The binder covers a loop-rich surface on the CULT domain of Drosophila willistoni cereblon, where two cysteine-bearing loops lie beside a short helix and neighbouring strands. The patch offers aromatic rings, exposed backbone and some positive charge.

Target sequence: ESVFYCRYCNSSLAYCSDLFAMSKHGVQTQYCNSAGYIHETNTVYRVMTHAIGYSGEPTTEFSWFPGYQWHIILCKFCAQHVGWEFKAVQPNLTPKLFFGLAGSSVRIGK

Starting antibody Fv: VH: QVQLVQSGAEVKKPGSSVKVSCKASGGTFSNNVIHWVRQAPGQGLEWIGRIVPFNGNTNYNQKFKGRATITADKSTSTAYMELSSLRSEDTAVYYCARLPSGEYNAPDYWGQGTLVTVSS VL: QIQLTQSPSSLSASVGDRVTITCSASSSIYEIYWYQQKPGKAPKAWIYYTSNLASGVPSRFSGSGSGTDYTLTISSLQPEDFATYYCQQNDDFTITFGGGTKVEIK

A model of the two together, with the target as the first chain:
Amino acid sequence: ESVFYCRYCNSSLAYCSDLFAMSKHGVQTQYCNSAGYIHETNTVYRVMTHAIGYSGEPTTEFSWFPGYQWHIILCKFCAQHVGWEFKAVQPNLTPKLFFGLAGSSVRIGK
Amino acid sequence: QVQLVQSGAEVKKPGSSVKVSCKASGGTFSNNVIHWVRQAPGQGLEWIGRIVPFNGNTNYNQKFKGRATITADKSTSTAYMELSSLRSEDTAVYYCARLPSGEYNAPDYWGQGTLVTVSS
Amino acid sequence: QIQLTQSPSSLSASVGDRVTITCSASSSIYEIYWYQQKPGKAPKAWIYYTSNLASGVPSRFSGSGSGTDYTLTISSLQPEDFATYYCQQNDDFTITFGGGTKVEIK
Repeated sequence: ESVFYCRYCNSSLAYCSDLFAMSKHGVQTQYCNSAGYIHETNTVYRVMTHAIGYSGEPTTEFSWFPGYQWHIILCKFCAQHVGWEFKAVQPNLTPKLFFGLAGSSVRIGK
Repeated sequence: QVQLVQSGAEVKKPGSSVKVSCKASGGTFSNNVIHWVRQAPGQGLEWIGRIVPFNGNTNYNQKFKGRATITADKSTSTAYMELSSLRSEDTAVYYCARLPSGEYNAPDYWGQGTLVTVSS
Repeated sequence: QIQLTQSPSSLSASVGDRVTITCSASSSIYEIYWYQQKPGKAPKAWIYYTSNLASGVPSRFSGSGSGTDYTLTISSLQPEDFATYYCQQNDDFTITFGGGTKVEIK
């Protein structure tokens, strides 16, 4: 199974099998392969909680996904920015919670 | 096999500085975190700070802010820790280490330790 | 910065005894790490993510806890378990160690 790794310290951040398409206009791969395909932002249903910490306060301002608050996430082991948590603040949004991994901060491996 | 080899013991006078080196071999240097931890005689472990060699980012224990400087040289796979304005309570064994990370089953690695003695 | 308080600071017990060491955090954290250190040697990671034994750690060791209260337990103390044990957290992107618990065999 392929994994998103922090490119700075090689900590495992998320399974590639949790990748999903959140935007109709973006190219999102619902699976990873050994060659790896990394988007500018990689949306996943869940992250490896041991490896993720939060920075600052959540906010809805300038959210890329209307109706979701976002919260900066850092790699817990090296404190480098790796993406955002998105949490629905309006009813009827699906998923209620997901994460975006910054493509510049990650690599895919087995 | 990852190995961390530190520079030798030092005796320093109060008010001076010390710079301890930590050379890594085996595995990759850039995609890791190098921590510095000290232990005074008969005392517990005290974290000084860390560096991410990939981009040079550092973070420090607030206690050492302004006195400790951690650097890395990717071309030699060597991290350094410099502690200034030394006092007698800085007498300790100083370790460099790769502590457990989010990489599953990766072992921790510790240098052999460097004794720094601060005495007049 | 999150502080860790270990208890007891030292203990003496017989081979075969059940030993429990506690680590209390000044605020809630998600997990704890434990290290074993023998005299004259560098520490070694012993338990990670609260309950996962490092490679080669005997099954008589276990870890548990959540929030602010964490424990390391040795179910049947052996002579080779003589060491000092430290807890460690990284929840605030810094590293804090507990003060240590020295385990001595009677």

All structures and binding outcomes here come from computation, not from measurement. Numbering runs sequentially along each chain rather than following an antibody scheme. Binder residues carry VH or VL, and unprefixed residues belong to the target. Each round is compared with the reference, the best design so far.

## Round 1

VH S101T + VL Y30K + VL E31D ranks about level with the start, which stays the reference. The shorter VL D31 keeps the hydrogen bond to H50 but loses the salt bridge to K76. Packing by VH 101 moves from F77 to S11, and VL 30 still only grazes K76.

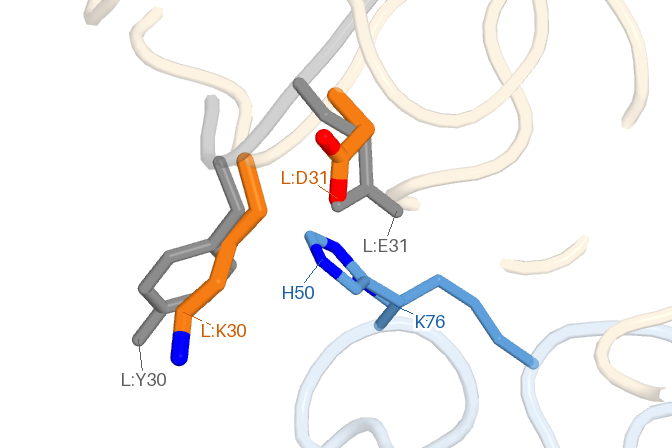
VL E31D and VL Y30K near H50 and K76, with old side chains gray, new ones orange and target residues blue. Dashes in these pictures mark polar contacts in a single prediction; the discussion ignores those that don't recur across predictions.

## Round 2

VH S30N + VH S101T + VL E31D comes out slightly ahead in the prediction and becomes the reference. VL D31 again keeps H50 and gives up K76, while both new VH side chains make only glancing contact. The benefit may be indirect: VH N32 gains a backbone hydrogen bond with Y8, and VL Y49 now rests against F77.

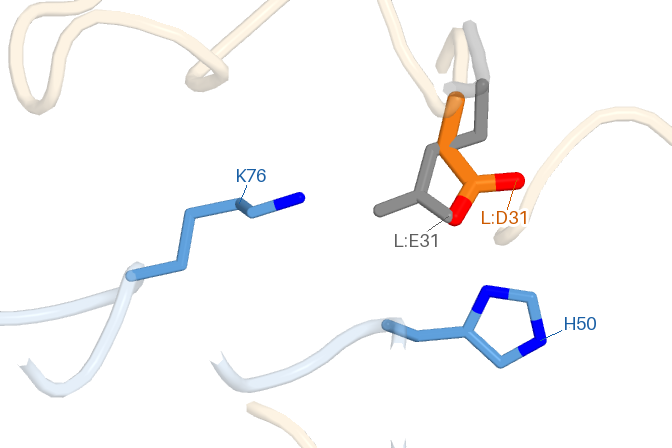
VL E31D beside H50 and K76.

## Round 3

VH F54D + VH N57W + VL F93W leaves the ranking essentially unchanged and is not kept. VH D54 replaces packing against R7 with a salt bridge. VH W57 lies against A79 and Q80 but loses the Q80 hydrogen bond, and VL W93 covers the same residues as the phenylalanine. Gains and losses may cancel.

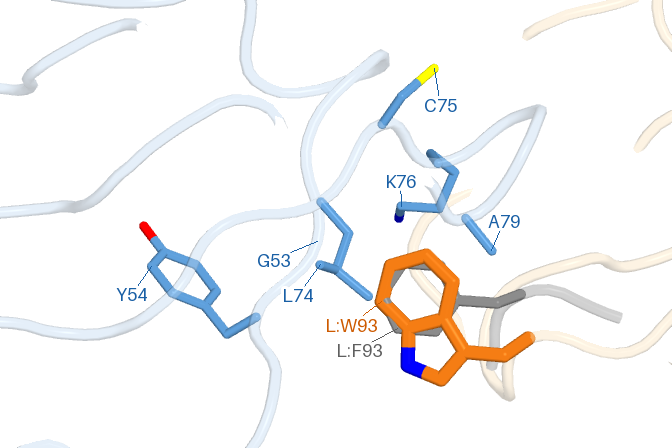
VL F93W with G53, L74, K76 and A79.

## Round 4

VH N31D + VH F54D + VL F93D ranks far worse and is dropped. No reliable pose emerges, so only the old contacts offer clues. VL F93 sits against G53, L74, K76 and A79, a largely nonpolar surface where a carboxylate is probably costly. VH N31, which hydrogen-bonds to the R7 backbone, may matter too.

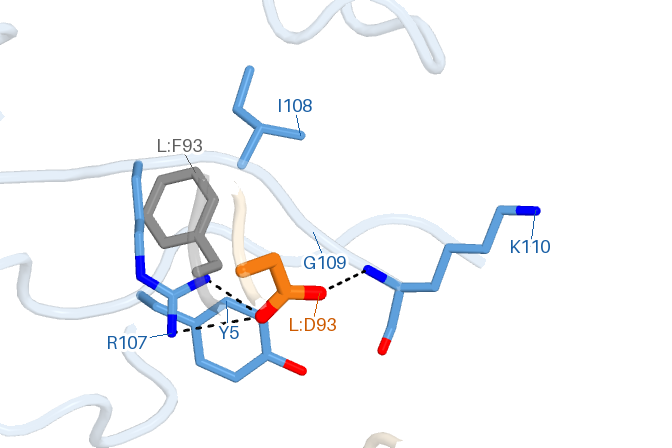
VL F93D with Y5, R107 and K110, the old binder overlaid on the new pose.

## Round 5

With VH R50T + VH N55S + VL D31T, the design falls far behind in the prediction, and the reference stands. The replaced residues hydrogen-bond to the C78 backbone, Q80 and H50, respectively. Smaller hydroxyl side chains may not reach these partners, though the new pose is too uncertain to tell.

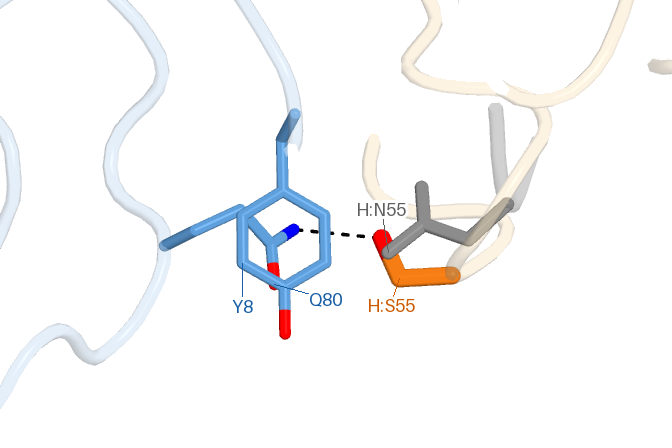
VH N55S with Y8 and Q80.

## Round 6

VH N32L + VH N57A + VL Y30K ranks better and is carried forward. Surprisingly, the changed positions lose their hydrogen bonds to Y8, Q80 and T49, although VL K30 still leans on T49. Packing appears elsewhere: VH N31 against N10, VH V33 against C9 instead of C78, and VL F93 against Y54. The interface may settle more snugly, but no single change can take the credit.

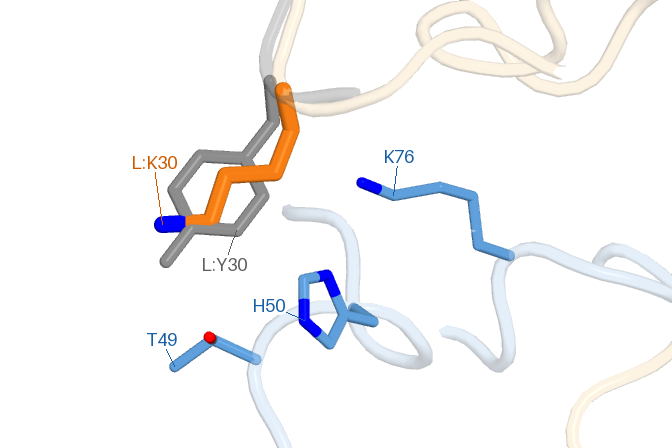
VL Y30K near T49, H50 and K76.

## Round 7

VH P53A + VH Y104D + VH A106P edges slightly ahead in the prediction, giving a new reference. None of the new residues touches the target steadily, and a few contacts disappear, including the VH N31 hydrogen bond to R7. The contacts do not explain the gain; altered loop shape is one possibility.

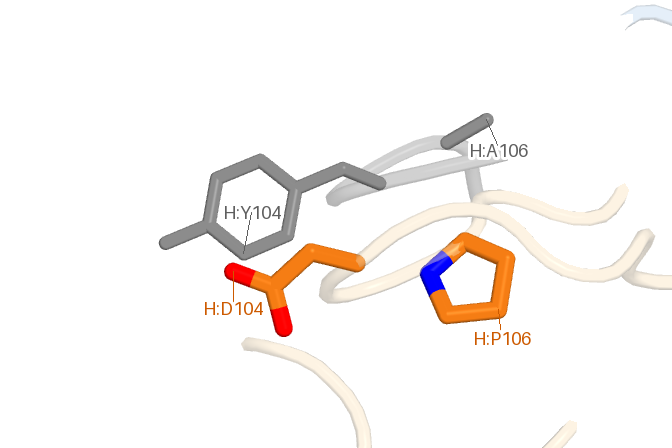
VH Y104D and VH A106P, with no target residue close enough to draw.

## Round 8

VH V52S + VH G102L + VL D31Q lands far behind in the prediction and is discarded. The binder cannot be placed with confidence. In the reference, the VH G102 backbone hydrogen-bonds to S11 and S12, a close approach that leucine might obstruct. The other changes may disturb VH V52 packing against Y8 and Q80, and the VL D31 bond to H50.

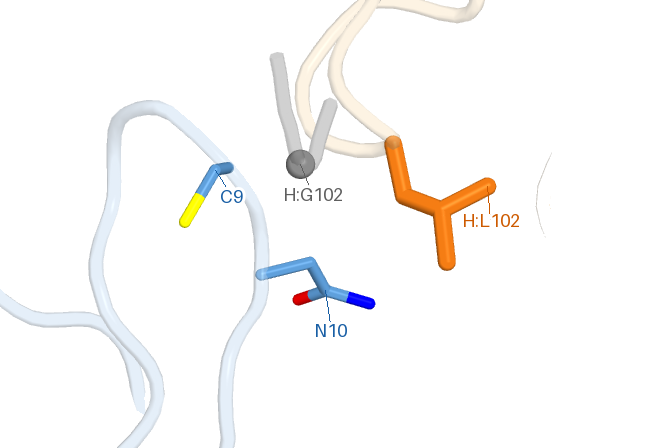
VH G102L with C9 and N10, the old binder overlaid on the new pose.

## Round 9

For VH N59G + VL K30L + VL F93W, the ranking is far worse, so nothing is kept. There is no dependable pose. Tryptophan at VL 93 is tolerated in round 3, which casts suspicion on the combination, on losing VL K30 beside T49 and H50, or on glycine loosening CDR-H2.

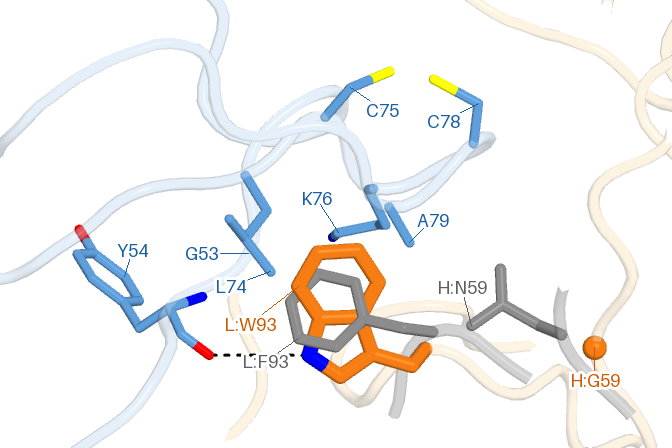
VL F93W and VH N59G with Y54, L74, K76, C78 and A79.

## Round 10

VH F54D + VH E103Q + VL D31Q ranks far worse and is set aside. Its pose is unresolved. In the reference, VH E103 only brushes the target, whereas VH F54 covers R7 and Y8. Since round 3 tolerates VH F54D, disturbing the VL D31 bond to H50 is a plausible, though unisolated, cause.

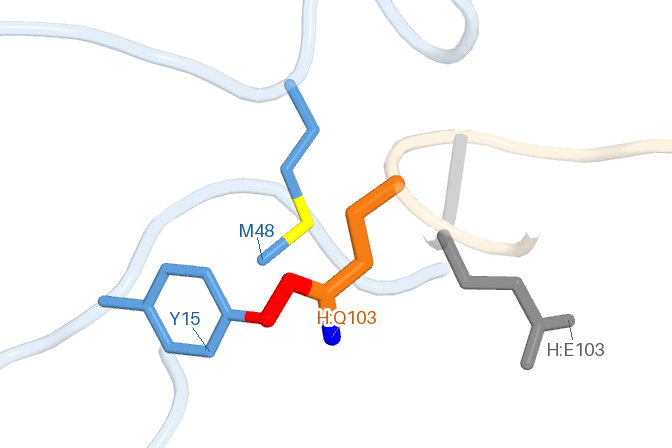
VH E103Q with Y15 and M48, the old binder overlaid on the new pose.

## Round 11

VH T101V + VH N105Y + VL K30F comes out far behind, leaving the reference in place. VH V101 packs against S11 and F77, but neighbouring VH G102 loses its hydrogen bonds to S11 and S12. VL F30 leaves T49 and H50, and VH Y105 makes no lasting contact. New polar contacts, including a salt bridge from VL D31 to K76, apparently cannot compensate.

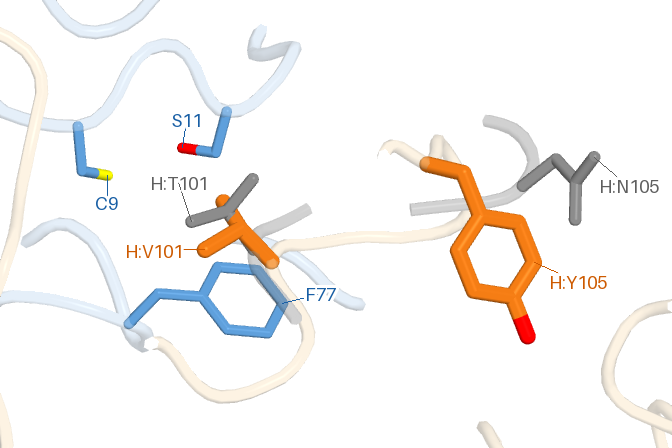
VH T101V and VH N105Y with C9, S11 and F77.

## Round 12

VH P100G + VH T101V + VL D31V also ranks far worse and is dropped. VL V31 still touches H50, but its side chain cannot hydrogen-bond, and VH V52 and VH N55 lose their packing against Y8. VH G102 again loses its S11 bond, hinting that valine at VH 101 seats the loop differently from serine or threonine.

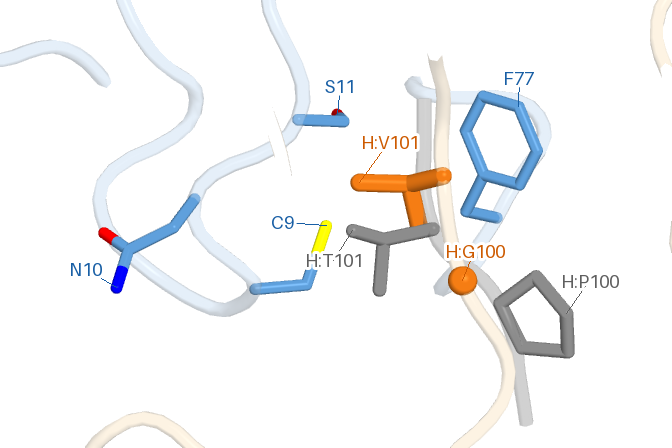
VH T101V and VH P100G with C9, N10, S11 and F77.

## Round 13

VH V33W + VH V52K + VL Y49R puts the design far behind in the prediction, and the reference holds. No trustworthy pose results. The original residues pack against C9, Y8, Q80, H50 and F77, so added bulk and charge probably fit poorly on these snug surfaces.

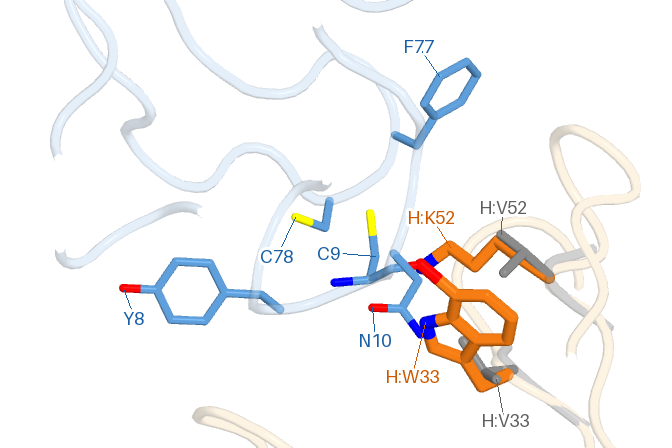
VH V33W and VH V52K with Y8, C9 and C78, the old binder overlaid on the new pose.

## Round 14

VH G102Y + VL K30Y + VL D31H ranks far worse and is not adopted. The new contacts are uncertain, but rings could crowd both the VH G102 approach to S11 and S12 and the CDR-L1 contact with T49 and H50.

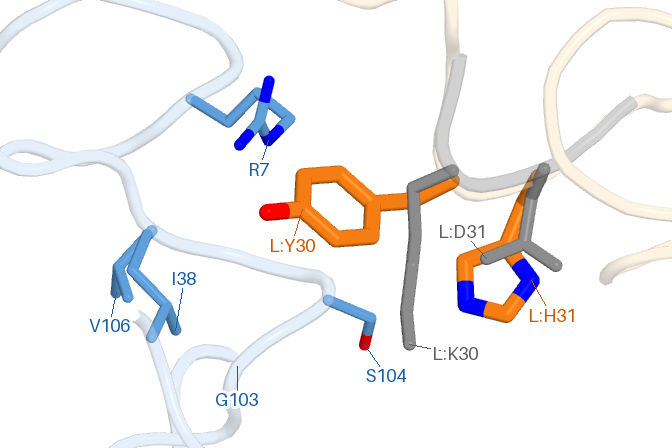
VL K30Y and VL D31H with R7, I38 and V106, the old binder overlaid on the new pose.

## Round 15

VH A57L + VH N59V + VL D91E slips slightly behind in the prediction, so the reference stays. VL E91 preserves the K76 salt bridge, while VH L57 merely grazes Q80 and VH V59 has no stable contact. Hydrogen bonds form elsewhere to the C78 and T49 backbones, but losing the VH G102 bond to S11 and some packing against Y8 and C9 may outweigh them.

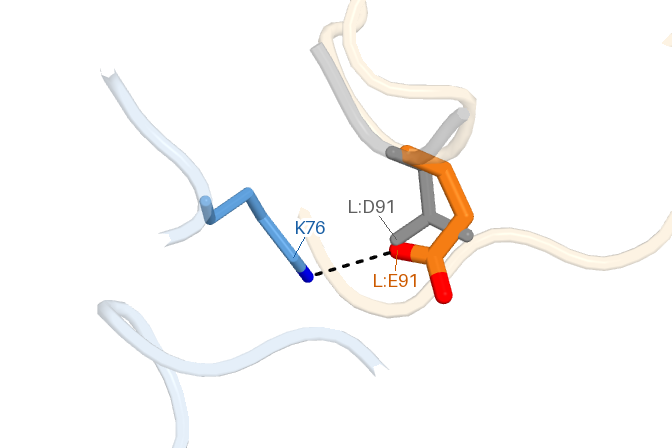
VL D91E beside K76.

## Round 16

VH R50L + VH V52H + VH P100R ranks far worse and is discarded. The model finds no convincing pose. VH R50 and VH V52 normally cover C78, Y8 and Q80, and reshaping them while putting a long, charged arginine near F77 may spoil the fit.

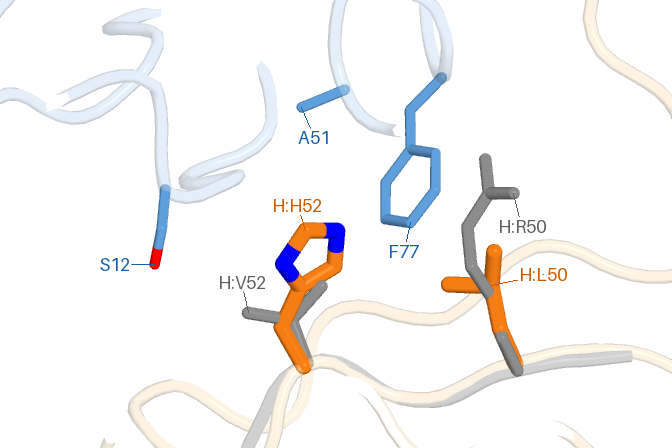
VH V52H and VH R50L with S12, A51 and F77, the old binder overlaid on the new pose.

## What the predictions favor

The best design is the one from round 7, which has a confidently predicted interface and ranks far better than the start. It carries VH S30N + N32L + P53A + N57A + S101T + Y104D + A106P and VL Y30K + E31D.

Final sequence: VH: QVQLVQSGAEVKKPGSSVKVSCKASGGTFNNLVIHWVRQAPGQGLEWIGRIVAFNGATNYNQKFKGRATITADKSTSTAYMELSSLRSEDTAVYYCARLPTGEDNPPDYWGQGTLVTVSS VL: QIQLTQSPSSLSASVGDRVTITCSASSSIKDIYWYQQKPGKAPKAWIYYTSNLASGVPSRFSGSGSGTDYTLTISSLQPEDFATYYCQQNDDFTITFGGGTKVEIK

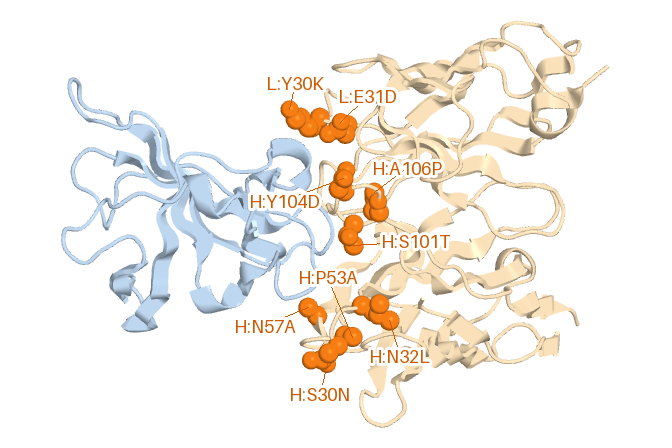
The final complex, with the target pale blue, the binder pale orange and side chains that differ from the start as orange spheres.

Because changes always come in groups, preferences at single positions are inferences. On VL, the predictions favor an aromatic at VL 93 over the patch around Y54 and L74, an acid at VL 91 facing K76, and a hydrogen-bonding acid at VL 31 facing H50. VL K30 lies against T49 and H50, while VL Y33 and VL Y49 cover F77.

On VH, they favor glycine at VH 102 for backbone bonds to S11 and S12, with a small hydroxyl side chain at VH 101. Compact valines suit VH 33 and VH 52, alongside VH R50 against C78, VH F54 over R7 and Y8, and VH N55 bonding to Q80.

They disfavor combinations that add bulk at VH 102, put valine at VH 101, remove the VL 31 acid, place charge at VL 93, or replace VH R50 or those compact valines. The gains come mostly from changes around the rim that leave these central contacts in place.